# Reading substitutions in a nanobody against a plant phosphatase

The surface this nanobody covers is a largely hydrophobic patch of strands, loops and helix on a protein-serine/threonine phosphatase from flowering plants (Mesangiospermae). All structures and outcomes here are a model's predictions, plausible but untested by experiment.

Target sequence: MCVEGLDDAAGTLAFGDHENDRRDGAAMERVCENNFVPFIRSGEWSDIGGRDYMEDAHVCISDLAKNFGSNSVDDEVISFYGVFDGHNGKDAAHYVRDNLPRVIVEDADFPLELEKVVKRSFVQTDSKFAEKFSHHKGLCSGTTALTAMIFGRSLLVANAGDCRAVLSRRGTAIEMSKDHRPCCMNERKRVESLGGYVDDGYLNGQLAVTRALGDWHLEVMKGTGRAGGGGAGGGPLSAEPELKMVTLSKDDEFLIIGSDGVWDSFSSQNAV

Starting binder: EVQLVESGGGLVQAGGSLRLSCVASGITSNLFLMAWYRQPPGNERDWVATIIGKITLYADSVKGRFTVSRDNAKNTLYLQMNSLEPEDTATYYCWDLMNNIWGQGTLVTVSS

In silico complex, binder last:
């Protein structure tokens, strides 16, 4: 069952010893079965005013390779989940939702070297978005991206932005991602080393995140516009994700992934 | 700061029912993301159930018998436990994941 959010997309995965932990109907094996269900943030929970929920997107793909027409039957099944928190319009979030999984699958090294594949696929999807929207007002949109991939007993999380993934392991919350905000010391150092600045918690006074896909109207932040061969993607606003991989066991109870609206709503409700 | 106080535990015969309460206090508690865990005597703490907004998740061992719910007006998290078995004997704790706050626990004893 999927539950759609009013402001934000979020999802959970429960891990357990289900008879349904197998994907092909074979004998019971301990395979992580996902119950990725995005949150719907009801009006009761959004009493501080709504965000533009039409800019958020999510995706659930139980067999990534098969979903895009792969003929290989020997490949390990890879599940893919994504949350994309858009800003300045819906075009970037929807484009990334629809295309990032394909870019990953179509990479020549997929499913080998999966960490490298995912890392460059974020950057490549960002570039392809710019090409697609080069003459469209949607080019000014951007999105964060957090993806979770499950294959065998491995969980790989890739994050660009301020979405967050938290894994519950025997009553301990394990951060599977770090928010990419201007207040984060490592991000601030990276931004400043590339000529960016942080002003009142904003990257160059304009964005609340230091990593995202899209936002190609922000040429200085994306590091574009240098004549004669400046490298692409070298600016303070990076599309490059940060990755974390863990091995799942019976101790892992659930994974929560969500956009900043979900996590910030907990903080905002402190004023009630 | 958030404080959590569980109540409603006690002695019950197998097949019986109990409802546990977890009352949250403090300006930061909103009960949006809460969980129930239990610690059987001499054993490690086990996950029981989680509530996230309108979504509920249950451990396989309690699915169909336990129901987690929330009453925001009373700032209270509930665990309705039906068809109790001796194996459900444990100290039950509520957990506020966002603030990483645990309650003190309430003991449930299920006699055969």
């Amino acid at each position: 069952m999927c539950v759609e959010g009013l402001d934000d997309a979020a999802g959970t995965l429960a891990f357990g010893d289900h008879e349904n932990d197998r994907r092909d109907g074979a004998a019971m094996e301990r395979v992580c079965e996902n119950n990725f269900v995005p949150f719907i943030r009801s009006g009761e929970w959004s009493d501080i005013g709504g965000r533009d929920y039409m800019e958020d997107a999510h995706v659930c793909i139980s067999d990534l390779a098969k979903n895009f027409g792969s003929n290989s039957v020997d490949d390990e099944v890879i599940s893919f989940y994504g949350v994309f928190d858009g800003h300045n319009g819906k075009d970037a979030a929807h484009y990334v939702r629809d295309n990032l999984p394909r870019v990953i699958v179509e990479d020549a090294d997929f499913p080998l070297e999966l960490e490298k594949v995912v890392k460059r696929s974020f950057v490549q999807t960002d570039s392809k978005f710019a090409e697609k929207f080069s003459h469209h007002k949607g080019l000014c949109s951007g999105t964060t991206a957090l993806t979770a991939m499950i294959f065998g007993r491995s969980l790989l999380v890739a994050n660009a932005g301020d979405c967050r993934a938290v894994l519950s392991r025997r009553g301990t919350a394990i951060e599977m991602s770090k928010d990419h905000r201007p207040c984060c010391m490592n991000e601030r150092k990276r931004v400043e080393s590339l000529g960016g600045y942080v002003d009142d918690g904003y990257l160059n006074g304009q964005l609340a995140v230091t990593r995202a896909l899209g936002d190609w109207h922000l040429e200085v932040m994306k590091g574009t516009g240098r004549a004669g061969g400046g490298g692409a993607g070298g600016g303070p606003l990076s599309a490059e994700p940060e990755l974390k991989m863990v091995t799942l066991s019976k101790d892992d109870e659930f994974l929560i992934i969500g956009s900043d609206g979900v996590w910030d709503s907990f903080s905002s409700q402190n004023a009630v | 700061e958030v404080q959590l106080v569980e109540s409603g535990g006690g002695l019950v015969q197998a097949g019986g029912s109990l409802r546990l309460s977890c009352v949250a206090s403090g300006i930061t508690s909103n009960l949006f993301l809460m969980a129930w865990y239990r610690q059987p005597p001499g054993n490690e703490r086990d996950w029981v159930a989680t509530i996230i907004g309108k979504i509920t998740l249950y451990a396989d061992s309690v699915k169909g018998r336990f129901t987690v719910s929330r009453d925001n007006a009373k700032n209270t998290l509930y665990l309705q436990m039906n068809s109790l078995e001796p194996e459900d004997t444990a100290t039950y704790y509520c957990w506020d994941l966002m603030n990483n706050i645990w309650g003190q626990g309430t003991l449930v004893t299920v006699s055969s």

Residues are numbered sequentially along each chain, not by an antibody scheme. Each design modifies the best design so far, initially the starting binder.

## p.Leu97Tyr

Q: Claim: p.Leu97Tyr is predicted to improve on the starting binder. Agree or disagree?

A: Disagree; predicted binding is far worse. Leu97 in CDR3 rests against target Phe254, whereas tyrosine yields no reliable model of the complex. Its bulky ring and hydroxyl may not fit here. The starting binder stays.

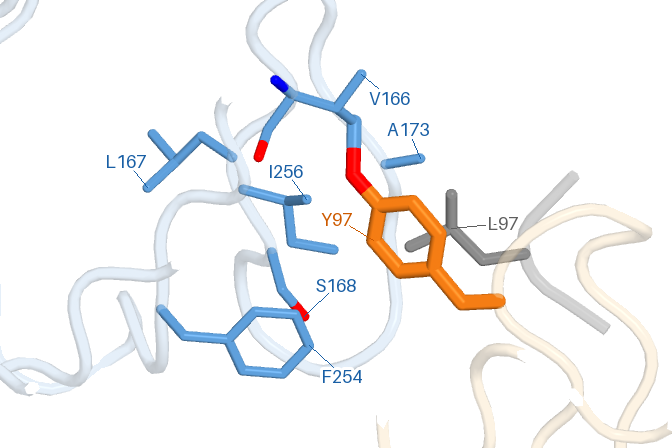
p.Leu97Tyr near target Val166, Ala173, Phe254 and Ile256, with the old side chain gray, the new one orange and target residues blue. Throughout, dashed lines are the polar contacts of just the one model drawn; the text follows the consensus of the predictions, so the two can differ.

## p.Leu57Phe + p.Met98Ile

Q: Can I order p.Leu57Phe + p.Met98Ile without expecting to lose binding?

A: No, binding likely drops sharply. Leu57 in CDR2 grazes target Thr12, Ala14 and Phe254, while Met98 in CDR3 lies against target Trp263 and Phe266. The variant has no dependable pose, and this design alone cannot assign blame. Both substitutions are dropped.

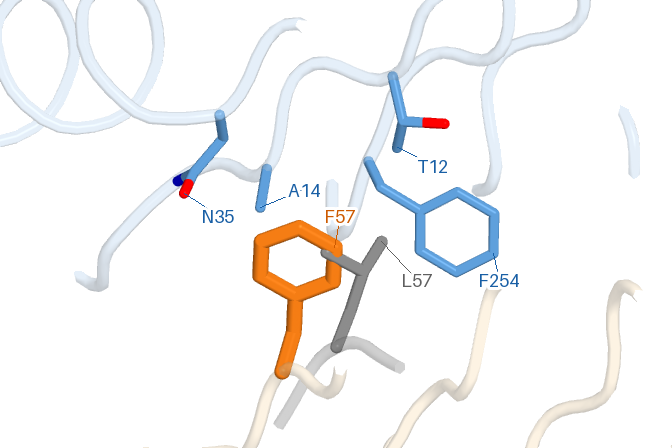
p.Leu57Phe near target Thr12, Ala14 and Phe254.

## p.Ile27His + p.Ile52Lys

Q: Following p.Ile27His + p.Ile52Lys, how does predicted binding compare with the best design so far?

A: It is comparable. Position 27 in CDR1 loses its faint contact with target Asn270. In CDR2, Ile52 meets target Thr12, Phe39 and Ile256; lysine keeps only Ile256 but hydrogen-bonds to the target's Ile257 backbone. As the pose shifts, binder Leu33 gains target Trp263, while binder Asn30 loses target Phe266 and Gln269. Gains and losses seem to cancel, and neither substitution is kept.

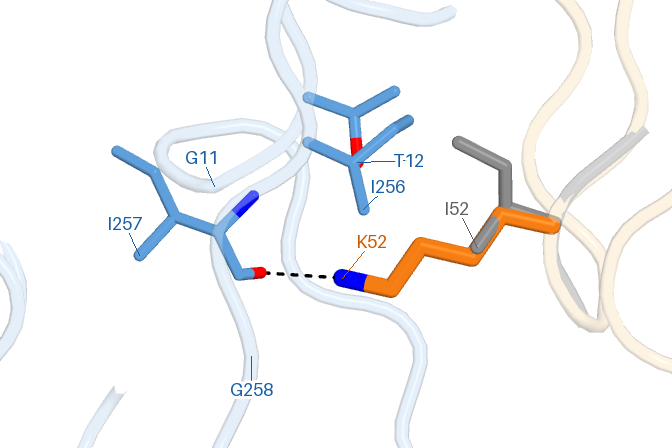
p.Ile52Lys near target Thr12, Ile256 and Ile257, with the old binder overlaid on the new pose.

## p.Thr28Ser + p.Ile52Val

Q: Claim: p.Thr28Ser + p.Ile52Val is predicted to beat the best design so far. Agree or disagree?

A: Agree, it binds better in the model. Position 28 in CDR1 gives up target Asn270. Val52 retains target Thr12 and Ile256 but loses Phe39, as does binder Ile55. Lost contacts do not explain a gain, though the smaller side chains may let the shifted binder sit more comfortably. Both substitutions are carried forward.

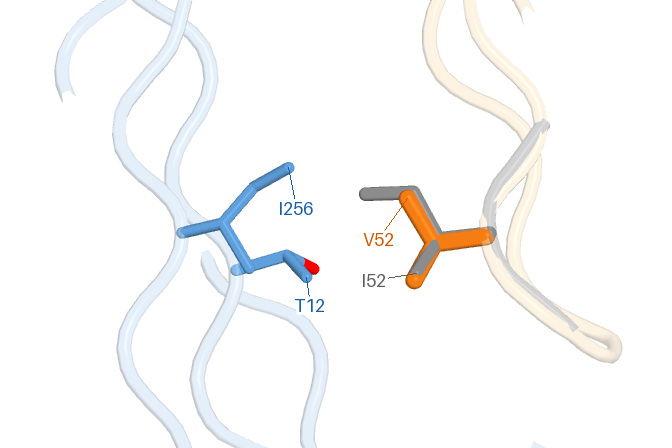
p.Ile52Val beside target Thr12 and Ile256, with the old binder overlaid on the new pose.

## p.Phe32Tyr + p.Thr50Ala

Q: Can I order p.Phe32Tyr + p.Thr50Ala without expecting to lose binding?

A: Yes, predicted binding holds steady. In CDR1, Tyr32 keeps phenylalanine's contacts with target Trp45 and Phe266 but loses Val262. In CDR2, Ala50 still meets target Phe254, as threonine does, and a shift brings binder Leu57 against that ring. Threonine's hydroxyl therefore seems dispensable. Neither substitution is kept.

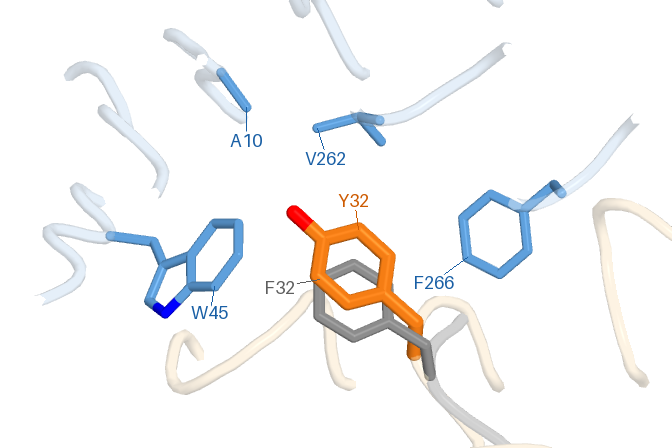
p.Phe32Tyr near target Trp45, Val262 and Phe266.

## p.Val52Tyr + p.Lys54Arg

Q: Following p.Val52Tyr + p.Lys54Arg, how does predicted binding compare with the best design so far?

A: It is about the same. Tyr52 retains target Thr12 and Ile256, adds Val262 and hydrogen-bonds to the Ile257 backbone. Position 54 in CDR2 trades a glancing contact with target Trp45 for others with Phe39 and Ser42. The pose shifts, which may accommodate the larger ring, but the added contacts bring no clear benefit. The pair is set aside.

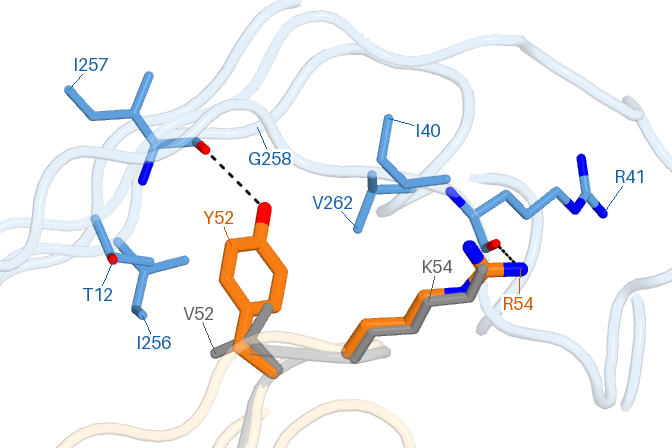
p.Val52Tyr + p.Lys54Arg near target Thr12, Ile256, Ile257 and Val262, with the old binder overlaid on the new pose.

## p.Met98Ile + p.Asn99Val

Q: Claim: p.Met98Ile + p.Asn99Val is predicted to beat the best design so far. Agree or disagree?

A: Disagree; the prediction is about equal. In CDR3, the shorter Ile98 keeps target Phe266 but loses Trp263. Position 99 moves from brushing target Asn270 and Ala271 to brushing Phe266, which binder Phe32 and Leu33 leave. Tolerance of Ile98 here casts suspicion on Phe57 in the earlier pair, although the backgrounds differ. Neither substitution is kept.

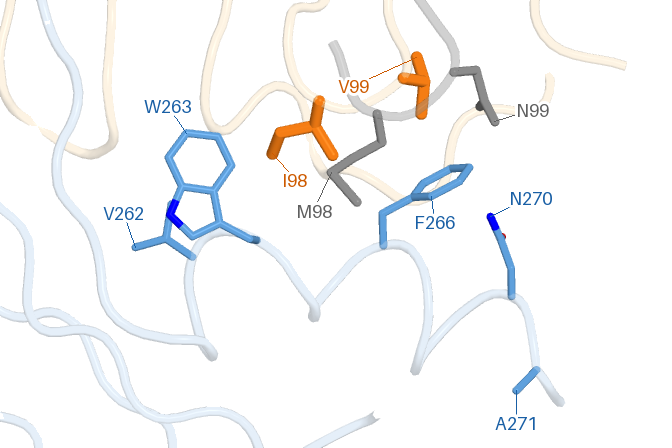
p.Met98Ile + p.Asn99Val near target Trp263, Phe266 and Asn270.

## p.Phe32Trp + p.Lys54Leu

Q: Can I order p.Phe32Trp + p.Lys54Leu without expecting to lose binding?

A: No, binding likely drops. Position 32 leaves target Trp45, Val262 and Phe266 for Leu6, while position 54 leaves target Trp45 for Val3. The pose shifts, and these greasier side chains may find a poorer seat on the target's N-terminal segment. Their effects cannot be separated, and both are dropped.

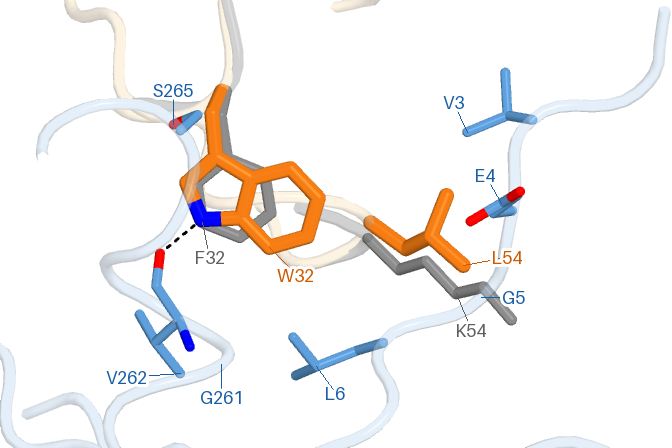
p.Phe32Trp + p.Lys54Leu near target Val3, Leu6 and Val262, with the old binder overlaid on the new pose.

## p.Thr50Lys

Q: Following p.Thr50Lys, how does predicted binding compare with the best design so far?

A: It is far worse. Thr50 sits against target Phe254, and lysine leaves no credible pose. Since alanine is tolerated, the likely trouble is a long, charged side chain in a tight, nonpolar space. Threonine stays.

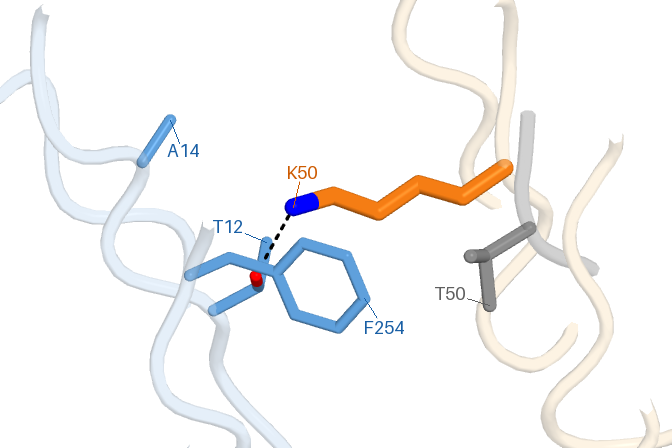
p.Thr50Lys near target Thr12, Ala14 and Phe254.

## p.Gly53Tyr + p.Tyr58Ala

Q: Claim: p.Gly53Tyr + p.Tyr58Ala is predicted to beat the best design so far. Agree or disagree?

A: Agree, modelled binding improves. In CDR2, Gly53 has no lasting contact, whereas tyrosine reaches target Phe39 and Phe266. Position 58 loses a slight contact with target Arg41. The pose shifts, bringing binder Ile55 to target Val37, binder Phe32 to target Gln269, and the binder's Ser28 backbone into a hydrogen bond with target Asn270. The new aromatic contacts plausibly help, but the credit belongs to the pair, which is carried forward.

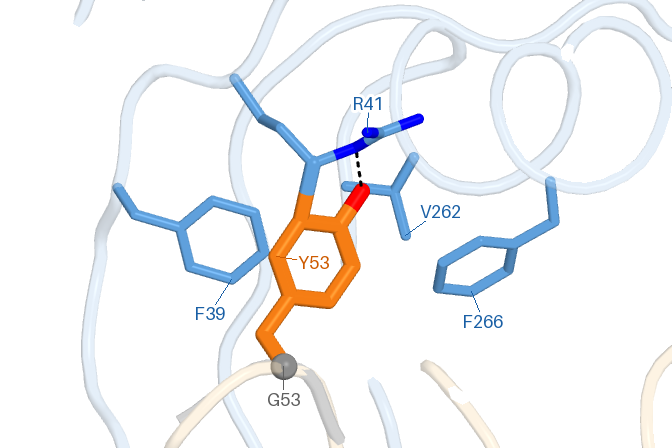
p.Gly53Tyr near target Phe39, Val262 and Phe266, with the old binder overlaid on the new pose.

## p.Leu33Ile

Q: Can I order p.Leu33Ile without expecting to lose binding?

A: Yes, predicted binding improves. Leu33 in CDR1 touches target Ile256, Trp263 and Phe266; isoleucine keeps only Trp263. Binder Tyr53 gains a hydrogen bond to the target's Val262 backbone, while binder Ser28 loses its bond to target Asn270 and binder Phe32 loses target Phe266. Isoleucine's branching may help neighbouring residues settle, though the contacts explain the gain only partly. It is carried forward.

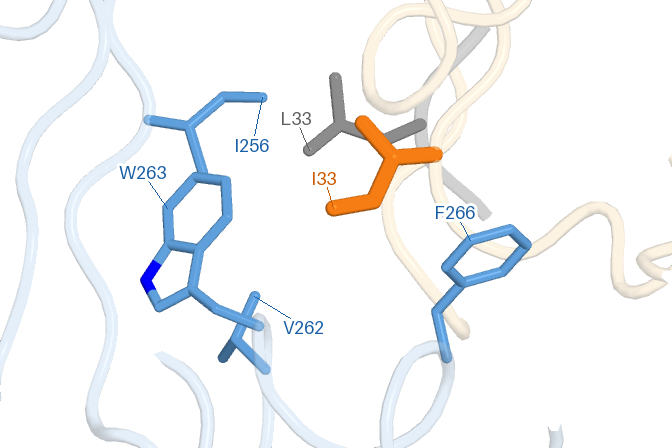
p.Leu33Ile near target Ile256, Trp263 and Phe266.

## p.Thr56Ser + p.Leu97Ile

Q: Following p.Thr56Ser + p.Leu97Ile, how does predicted binding compare with the best design so far?

A: It is comparable. Position 56 in CDR2 makes no steady contact either way. Ile97 keeps target Phe254 but loses Ala173. Set beside the tyrosine result, this suggests that position 97 suits a medium-sized aliphatic side chain. Neither substitution is kept.

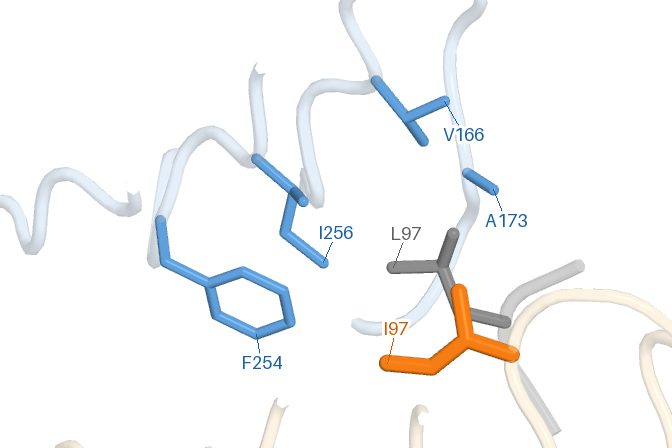
p.Leu97Ile near target Ala173 and Phe254.

## p.Tyr53Lys + p.Lys54Ser

Q: Claim: p.Tyr53Lys + p.Lys54Ser is predicted to beat the best design so far. Agree or disagree?

A: Disagree; the two are about equal in the model. Lys53 keeps target Phe39 but loses tyrosine's contact with Val262 and its hydrogen bonds to the Gly261 and Val262 backbone. Position 54 stops grazing target Met1, and a shift brings binder Ile33 to target Ile256. Lysine's hydrocarbon stem may partly replace the ring, so those bonds seem optional. The pair is set aside.

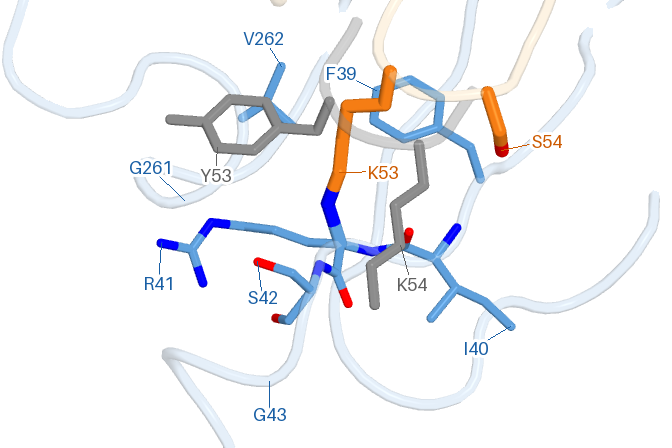
p.Tyr53Lys + p.Lys54Ser near target Phe39, Gly261 and Val262.

## p.Trp95Thr

Q: Can I order p.Trp95Thr without expecting to lose binding?

A: No, binding likely drops sharply. Trp95 in CDR3 spreads across target Gly171, Thr172 and Ala173, none of which threonine holds. The pose shifts: binder Phe32 regains target Phe266, but binder Ile33 loses target Trp263 and binder Tyr53 loses target Val262. The broad indole ring probably anchors the interface. Tryptophan stays.

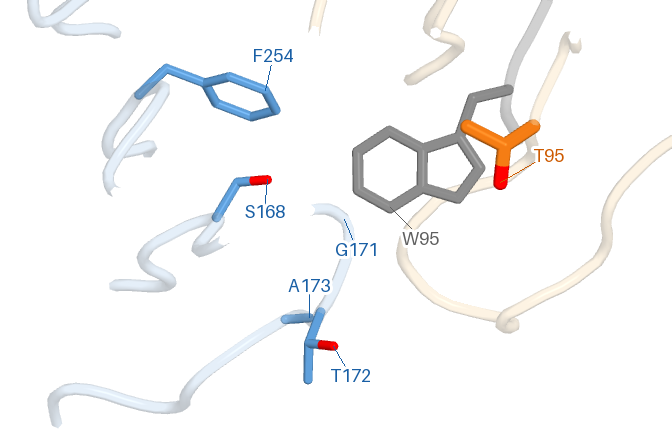
p.Trp95Thr near target Gly171, Thr172 and Ala173.

## What this target wants

The best design overall carries p.Thr28Ser + p.Leu33Ile + p.Ile52Val + p.Gly53Tyr + p.Tyr58Ala. It is predicted to bind far better than the start, with a confidently modelled interface.

Final binder: EVQLVESGGGLVQAGGSLRLSCVASGISSNLFIMAWYRQPPGNERDWVATIVYKITLAADSVKGRFTVSRDNAKNTLYLQMNSLEPEDTATYYCWDLMNNIWGQGTLVTVSS

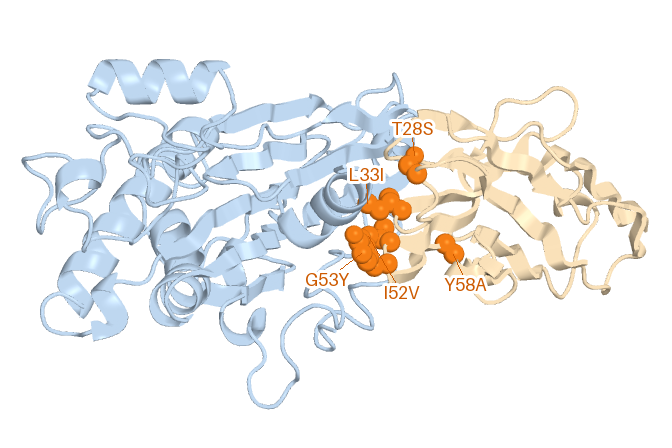
The final complex, with the target pale blue, the binder pale orange and side chains that differ from the start as orange spheres.

The predictions favor a broad ring at binder position 95, over target Gly171 to Ala173. Around target Phe254, they favor a small residue at binder position 50 and leucine or isoleucine at 97. Binder framework residues, never varied here, complete this side: Trp47 meets target Glu253 and Phe254, and Tyr37 hydrogen-bonds to target Ser168 and Glu253.

Across the patch, the predictions favor isoleucine over leucine at binder position 33, against target Trp263. Binder Val52 and Tyr53 serve target Phe39, Ile256 and Val262, though each arrives in a pair and both positions accept alternatives.

The changes to avoid, according to the model, are lysine at binder position 50, tyrosine at 97, threonine at 95, and the pairs p.Leu57Phe + p.Met98Ile and p.Phe32Trp + p.Lys54Leu. Overall, the predictions favor side chains that fit this surface over those that merely add contacts.